# Antibody Fv mutants against a helix-turn-helix domain-containing protein

Target, a helix-turn-helix domain-containing protein: MAKRVNNEPLRAMAERMFVEEGMTAKAIAATIDVTEQTIGRWRKGIQGDISWDEKRKQYLTAPNNIKKVLMTELGDLAEGKDSRIDVKAIAAVTKAIELLSDKVSAQIAMAVFKEFDSWMAVQDPEAAVSFLEWHKMFLLYKAQQEQ

Starting Fv, numbered sequentially along each chain: VH: EVQLVESGGGLVQPGGSLRLSCAASGFNFAKYSMNWVRQAPGKGLEWVGEIGDEWDYGTTHYAESVKGRFTISRDDSKNSLYLQMNSLKTEDTAVYYCARDSDDYDPYELYDGGFDPWGQGTTVTVSS VL: DIVMTQTPLSLSVTPGQPASISCKSSQSLVDIEGYNNLNWVLQKPGQSPQRLIYEASNRASGVPDRFSGSGSGTDFTLKISRVEAEDVGVYYCMQLYSDPTFGQGTKLEIK

In silico complex, binder last:
């Protein structure tokens, strides 16, 4: 096998497309002009890293799970005099909770749109189809905001 | 232990329809992309199409020779892959195989691409 | 579509002798990571196909070491150092760079 060109920036972009934007492997391959086999390799995880499939699963559920854990730790601090988290960690935890609590994420918007689109397809299929591009545009807008 | 078994082949007239099934066992079916490949009598192998896994939302892609006439679908709750064949032609006569994309993960080794395993095949004959 | 051309289409070999099968693609199969997206597949008489070589040169699990693959870009070779009776069948090269396509197949027979 020949020495690799540094593809880390391209792989990182493809990972975000798959994990955060929910793109299919085929769509990513076409968009960044690589083979589906290349996406397949990257998707499995490199050097012990977890797969992109698992990262997407964590991404789609992360705000609620992380928020629950963080709120538990902060509650323990408020009730007791023991602290398992140092001051810097508390500041980071507080900032993470603010981000999770105050904004509709692209992840949440996507979950809402998936449920809405399914419901709308039963109510008015023509209208459901007409909104698909707007939903995609809004998800891209939210993903850009969350950089 | 990993196993794919096709069924549903038979004799059909040109213009007819037929639905093939592929039963999977021994692995987590929902996590794998699946393929159909066919082999005309006395001829070589020809890829028919693919269907993505659960995280690719089951998107499909077809060879030009069957596009618009064949539809691949899957039911992950039944570990089953399907090929709906419409507007059949005599040149569609073949043994049809289902095949799993190989996805063995090894963090210290190369990704091993290709099709593994293949099913045993089911025969479709299109003739008048 | 990427056209895969195999030569020879038929091969008759005395047991214990070497065999060599050539596969040429109409375009390079090397991807951005440097991998050659070419597999070799064997279909033994009366059986379904089975993977033999992946990424041009890696033997699949359970494949004897008398099988070796080589080549890069557009030119690939499968070699069998000493042919045995169990090696009879049709050998296909298969590209995975794009929508999969196969060579015409090479039928290996024992003299």
């Amino acid at each position: 096998m020949a020495k690799r060109v540094n593809n880390e920036p391209l792989r990182a972009m493809a990972e975000r497309m798959f994990v955060e934007e929910g793109m299919t492997a085929k769509a990513i391959a076409a968009t960044i002009d690589v083979t589906e086999q290349t996406i397949g390799r990257w998707r499995k995880g490199i050097q012990g890293d977890i797969s992109w499939d698992e990262k997407r699963k964590q991404y789609l559920t992360a705000p609620n799970n992380i928020k629950k854990v963080l709120m538990t730790e902060l509650g323990d601090l408020a009730e007791g005099k023991d602290s398992r988290i140092d001051v810097k960690a508390i500041a980071a935890v507080t900032k993470a909770i603010e981000l999770l609590s105050d904004k509709v994420s692209a992840q949440i918007a996507m979950a809402v749109f998936k449920e809405f689109d399914s419901w709308m397809a039963v109510q008015d299929p023509e209208a459901a189809v007409s909104f698909l591009e707007w939903h995609k545009m809004f998800l891209l807008y939210k993903a850009q905001q969350e950089q | 232990e990993v196993q794919l078994v096709e069924s549903g082949g038979g004799l059909v007239q040109p213009g007819g329809s037929l639905r093939l099934s592929c039963a999977a066992s021994g692995f987590n079916f929902a996590k794998y992309s699946m393929n159909w490949v066919r082999q005309a009598p006395g001829k070589g192998l020809e890829w028919v199409g693919e269907i993505g896994d659960e995280w690719d939302y089951g998107t499909t892609h077809y060879a030009e020779s069957v596009k618009g006439r064949f539809t691949i679908s899957r039911d992950d709750s039944k570990n089953s892959l399907y090929l709906q064949m419409n507007s059949l032609k005599t040149e569609d006569t073949a043994v049809y195989y289902c095949a799993r994309d190989s996805d063995d993960y090894d963090p210290y080794e190369l990704y091993d691409g290709g099709f593994d395993p293949w099913g045993q095949g089911t025969t479709v004959t299109v003739s008048s | 579509d990427i056209v895969m051309t195999q030569t020879p289409l038929s091969l008759s070999v005395t047991p214990g002798q070497p065999a060599s099968i050539s596969c040429k693609s109409s375009q390079s199969l090397v991807d951005i990571e440097g991998y050659n997206n070419l597999n070799w597949v064997l279909q033994k008489p009366g059986q379904s196909p089975q993977r033999l070589i992946y990424e041009a040169s890696n033997r699949a699990s359970g494949v004897p070491d008398r099988f070796s693959g080589s080549g890069s870009g557009t030119d690939f070779t499968l070699k069998i150092s000493r042919v045995e009776a169990e090696d009879v069948g049709v050998y296909y090269c298969m590209q995975l760079y794009s929508d999969p396509t196969f060579g015409q197949g090479t039928k290996l027979e024992i003299k």

All structures and changes in binding described here are computed predictions, not measurements.

## Heavy-chain contacts with target Arg41 and Arg43

The first mutation, heavy Y111N, replaces a CDR-H3 tyrosine that rests against target Arg41. With this mutation built in, the target is predicted to find the Fv an essentially unchanged partner, and the starting design remains the running best. Heavy Asn111 lies against target Lys44 instead, while heavy Tyr105 gains contact with target Arg43 and heavy Trp55 loses target Leu60. These exchanges may roughly cancel.

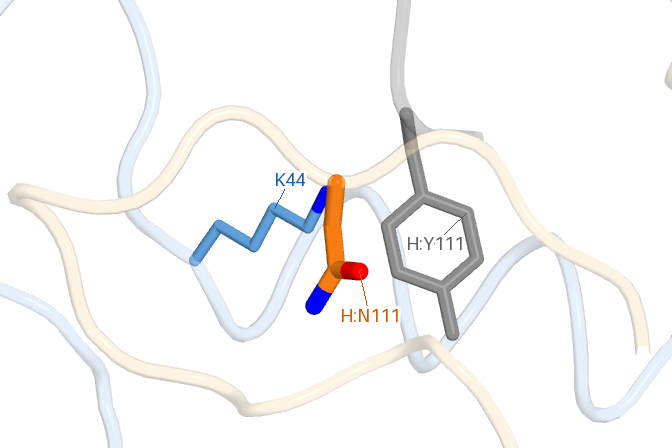
Heavy Y111N near target Lys44, with the old side chain in gray (overlaid on the new pose), the new one in orange and the target in blue. The close-ups each come from a single predicted structure, whose polar contacts are dashed; the text follows the consensus of the predictions, so the two can differ.

Heavy D53S removes a CDR-H2 carboxylate that forms a salt bridge with target Arg43. For this mutant, predicted affinity holds about steady, and aspartate is retained. The serine only grazes Arg43, but heavy Tyr105 now meets target Gly40 and Arg43, and heavy Asp106 gains a backbone hydrogen bond with target Lys44. The salt bridge appears dispensable, or else these contacts compensate for it.

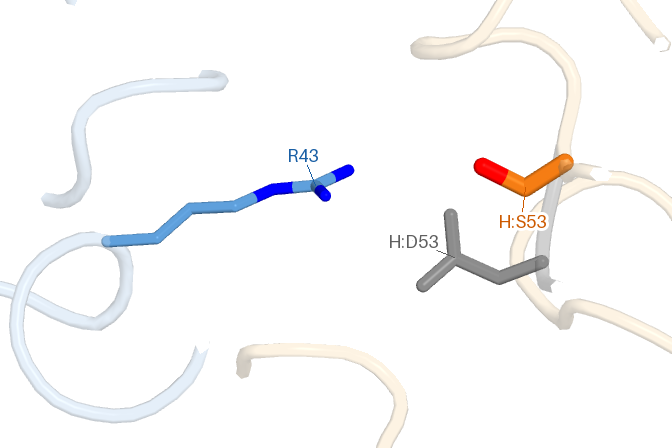
Heavy D53S beside target Arg43.

Heavy D53K reverses the charge of the same partner of target Arg43. If it goes ahead, the running best is expected to remain by far the better binder. The mutant cannot be placed reliably on the target. Since serine is tolerated, the likely problem is the arrival of a long, positive side chain beside an arginine, more than the missing salt bridge.

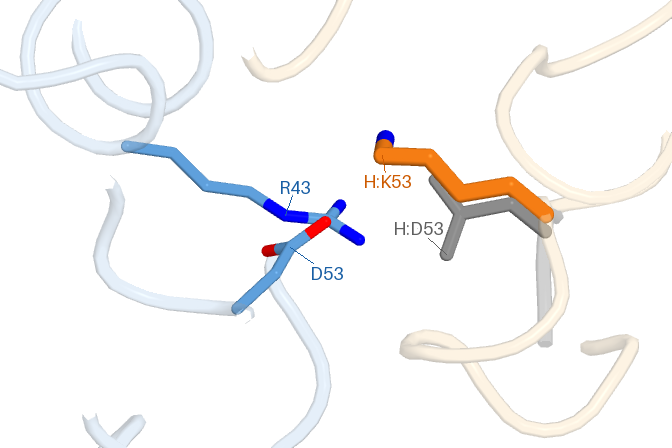
Heavy D53K overlaid on the earlier pose, with target Arg43 and Asp53.

## CDR-H2 around target Thr24 and Arg56

Heavy Y57G removes a tyrosine that lies against target Gly22 and Thr24 and hydrogen-bonds to the Gly22 backbone and to target Arg56. The target is predicted to find this mutant a looser partner. No dependable binding geometry emerges. Glycine offers neither ring nor hydroxyl and may also make the loop more flexible.

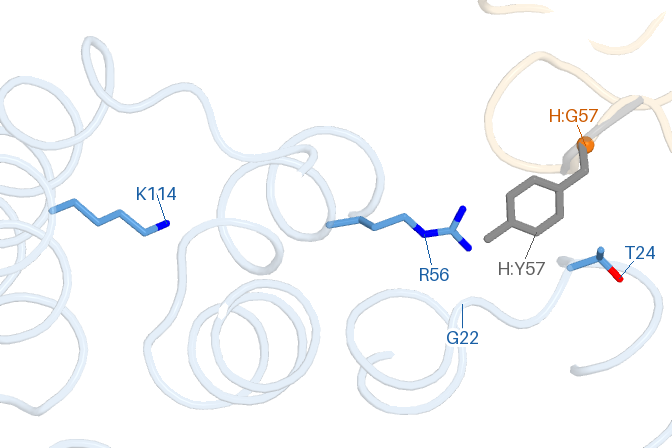
Heavy Y57G with target Gly22, Thr24 and Arg56.

Heavy W55V shrinks a tryptophan that covers target Asp53, Arg56, Lys57 and Leu60 and makes a backbone hydrogen bond with Arg56. Computed affinity declines, and the bound arrangement is uncertain. Valine is hydrophobic but probably too small to span the helical surface that the broad indole ring reaches.

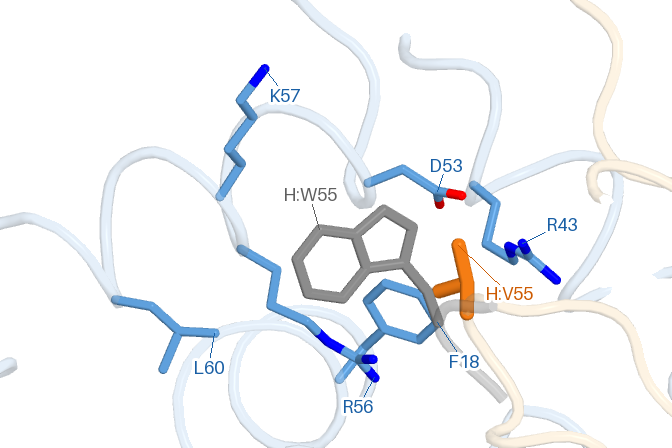
Heavy W55V with target Asp53, Arg56, Lys57 and Leu60.

Heavy D56V replaces an aspartate that contacts target Thr24, hydrogen-bonds to the backbone of target Ala25 and forms a salt bridge with target Arg43. With this change, the running best is predicted to stay the much stronger binder. The mutant has no trustworthy modelled complex. Valine's side chain cannot hydrogen-bond, so it plausibly leaves the Ala25 backbone without a partner.

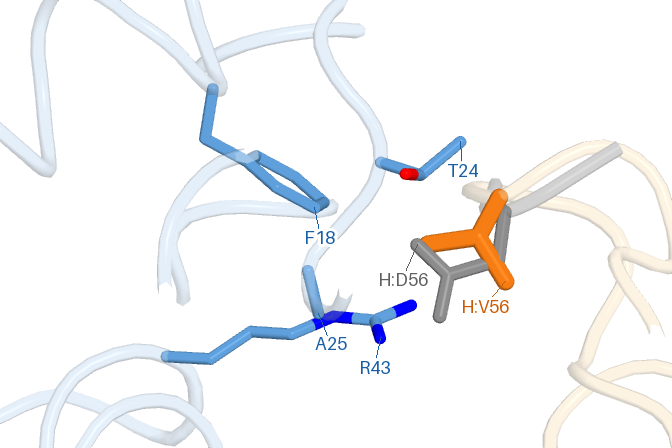
Heavy D56V overlaid on the earlier pose, with target Thr24, Ala25 and Arg43.

Heavy D56L puts leucine in place of that aspartate, next to target Thr24, Ala25 and Arg43. The target is expected to find the result a far looser partner, and again no reliable pose is obtained. Leucine branches farther from the backbone than valine does, so their shared lack of polarity is a likelier cause than one particular shape.

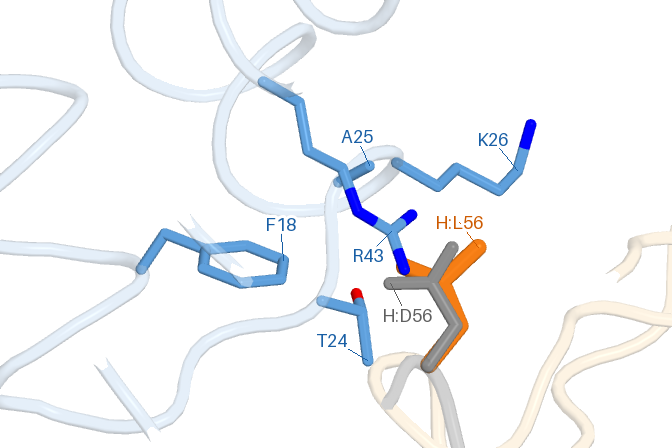
Heavy D56L overlaid on the earlier pose, with target Thr24, Ala25, Lys26 and Arg43.

Heavy Y57S substitutes a small hydroxyl side chain for the tyrosine that bridges target Gly22, Thr24 and Arg56. Predicted affinity falls, and the mutant's placement is unresolved. Together with the glycine result, this suggests that the position needs the ring, both as a packing surface and to carry the hydroxyl out to its partners.

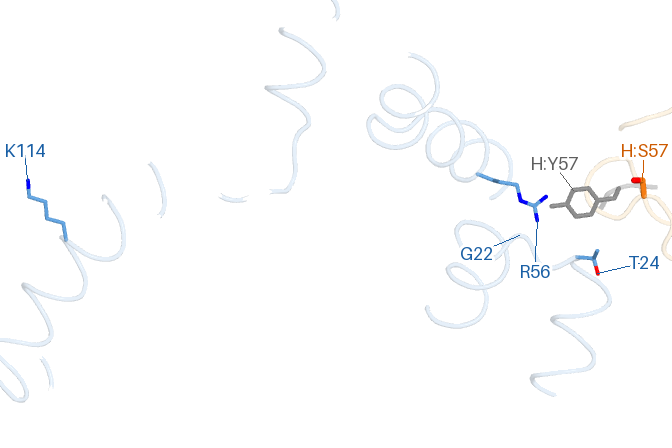
Heavy Y57S with target Gly22, Thr24 and Arg56.

Heavy T59L replaces a threonine that only brushes target Thr24. If it goes ahead, the running best is predicted to be outperformed, so T59L is carried forward. Leucine settles against Thr24, and its larger nonpolar surface may suit this spot. Heavy Tyr105 and Asp106 also gain target contacts while heavy Trp55 loses target Leu60, but the same shifts accompany heavy D53S without benefit.

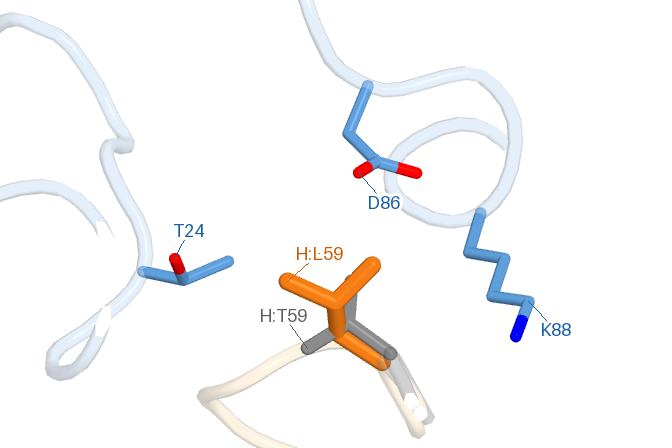
Heavy T59L near target Thr24, with the old binder overlaid on the new pose.

On this background, heavy Y57D exchanges the tyrosine contacting target Gly22, Thr24 and Arg56 for a short acid. The target is predicted to find this Fv a much looser partner. Aspartate keeps no persistent target contact, and heavy Leu59 loses target Thr24, although heavy Trp55 regains target Leu60. A negative charge seems unable to replace the ring's reach, even at a position that faces an arginine.

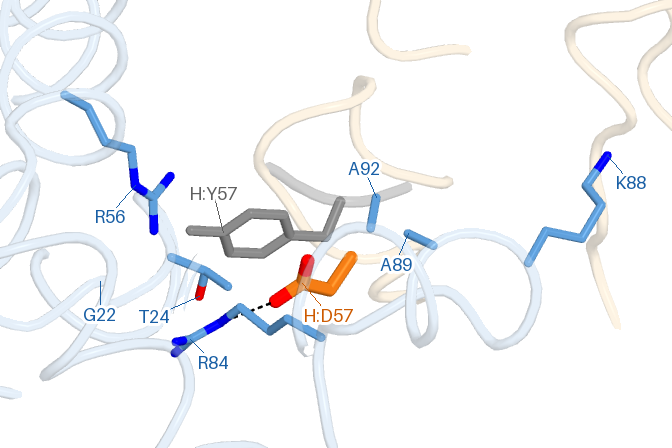
Heavy Y57D with target Gly22, Thr24 and Arg56.

Heavy D56N converts the aspartate that engages target Thr24, Ala25 and Arg43 into its neutral amide. For this mutant, modelled affinity improves, and D56N joins T59L in the running best. Asparagine preserves the Thr24 contact and the Ala25 backbone hydrogen bond while giving up the salt bridge. Set beside valine and leucine, it suggests that a compact hydrogen-bonding group matters more than charge, though the contacts do not explain why the amide is better.

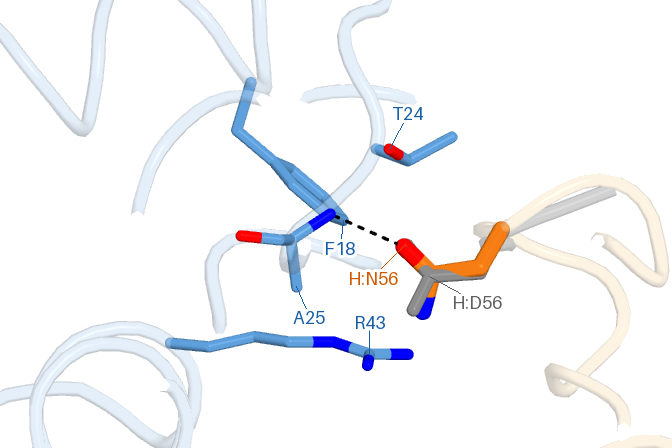
Heavy D56N with target Phe18, Thr24, Ala25 and Arg43.

## Heavy-chain positions beside target Lys44 and Thr24

Heavy L110P alters a CDR-H3 leucine in marginal contact with target Lys44. With this mutation, the running best is expected to be surpassed as a binder, and L110P is kept alongside T59L and D56N. Proline makes equally little contact with Lys44, so direct interactions do not account for the gain. Its ring restricts the backbone and may favor a loop shape suited to binding.

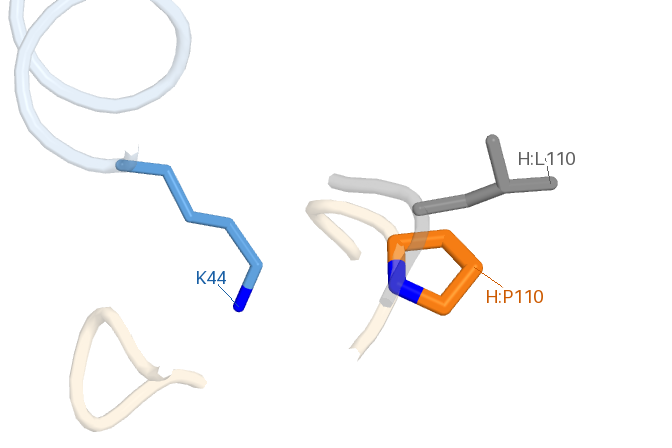
Heavy L110P beside target Lys44.

Heavy L59M swaps the leucine resting on target Thr24 for a more flexible, unbranched side chain. The running best is predicted to be roughly matched, and leucine stays. Methionine only skims Thr24, which suggests that a larger hydrophobic residue may help here even without close packing on that threonine.

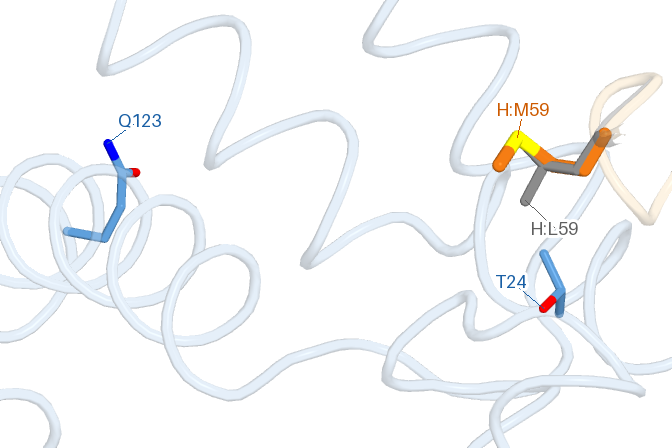
Heavy L59M with target Thr24 and Gln123.

## CDR-L1 and CDR-H3 along the target helix bearing Arg41

Light E33N shortens and neutralizes a CDR-L1 glutamate that hydrogen-bonds to target Asn7 and lies against both Asn7 and target Trp42. Predicted affinity drops steeply. No well-defined complex is modelled. Asparagine may be too short to maintain these contacts, but this mutant does not separate lost length from lost charge.

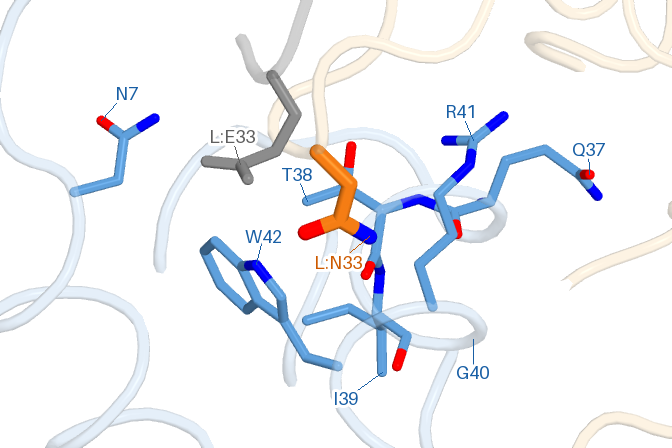
Light E33N overlaid on the earlier pose, with target Asn7, Arg41 and Trp42.

Heavy Y111E replaces a tyrosine that, in the running best, hydrogen-bonds to target Gln37 and spreads across target Gln37, Gly40, Arg41 and Lys44. If it goes ahead, the running best is predicted to remain the better binder by a wide margin. Glutamate scarcely reaches Lys44, and heavy Asp103, Tyr105 and Asp106 each lose an interaction with that lysine. The ring probably both covers the helix and supports neighboring CDR-H3 contacts.

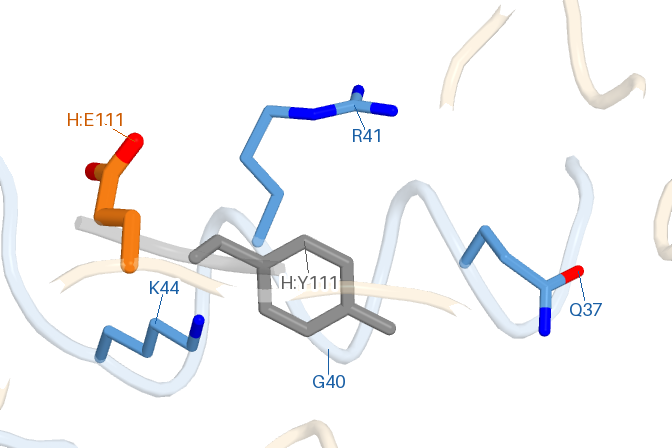
Heavy Y111E with target Gln37, Gly40, Arg41 and Lys44.

Heavy Y111Q places a neutral amide where the same tyrosine meets target Gln37, Gly40, Arg41 and Lys44. The target is expected to find this mutant a far weaker partner. Glutamine touches Arg41 and Lys44 but misses Gln37 and Gly40, and heavy Asp103 and Tyr105 no longer pack against Lys44. Charge alone is therefore unlikely to explain the glutamate result. Asparagine may be tolerated in the starting design because the tyrosine there contacts only Arg41 and has less to lose.

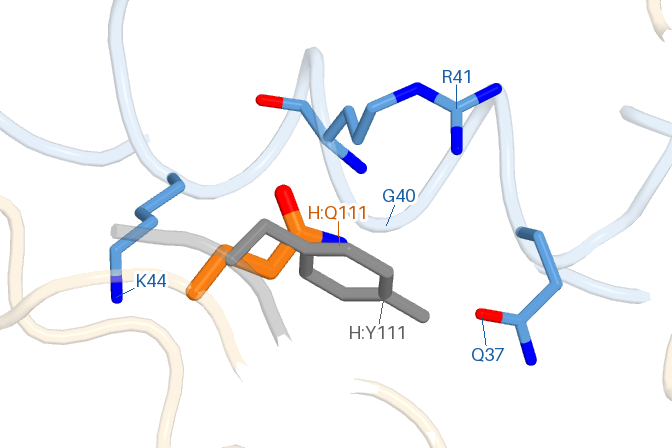
Heavy Y111Q with target Gln37, Gly40, Arg41 and Lys44, the old binder overlaid on the new pose.

## The whole interface

The best design overall carries heavy D56N/T59L/L110P and is predicted to bind far better than the starting Fv. Its interface is modelled with moderate confidence.

Its sequence: VH: EVQLVESGGGLVQPGGSLRLSCAASGFNFAKYSMNWVRQAPGKGLEWVGEIGDEWNYGLTHYAESVKGRFTISRDDSKNSLYLQMNSLKTEDTAVYYCARDSDDYDPYEPYDGGFDPWGQGTTVTVSS VL: DIVMTQTPLSLSVTPGQPASISCKSSQSLVDIEGYNNLNWVLQKPGQSPQRLIYEASNRASGVPDRFSGSGSGTDFTLKISRVEAEDVGVYYCMQLYSDPTFGQGTKLEIK

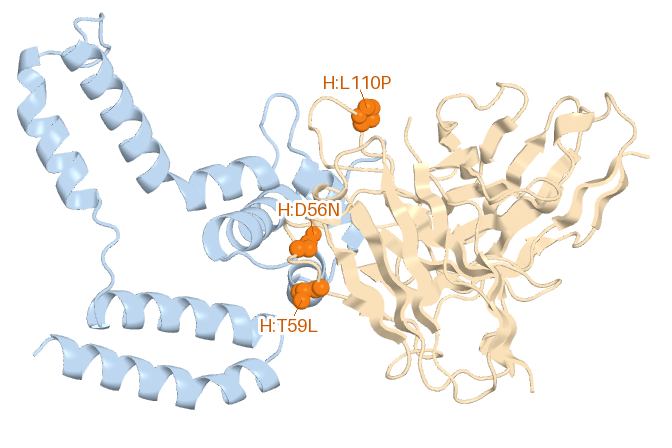
The final complex, with the target in pale blue, the Fv in pale orange and the side chains of heavy D56N/T59L/L110P as orange spheres.

The predictions favor large aromatic side chains at heavy 55, against the target helix bearing Arg56; at heavy 57, over target Gly22 and Thr24; and, in the improved background, at heavy 111, along target Gln37 to Lys44. They also favor a compact hydrogen-bonding residue at heavy 56, preferably asparagine, facing the target Ala25 backbone. Leucine or methionine suits heavy 59, proline suits heavy 110, and glutamate is preferred over asparagine at light 33, beside target Asn7 and Trp42. Modelled salt bridges from light Asp31 and Glu55 to target Arg41, and from heavy Asp103 to target Lys44, remain untested by mutation.

The same predictions argue against replacing these aromatics with smaller residues, putting aliphatic side chains at heavy 56, or introducing lysine at heavy 53. Either salt bridge to target Arg43 can be given up singly without a predicted loss of affinity, provided that a small, neutral, polar residue takes the aspartate's place.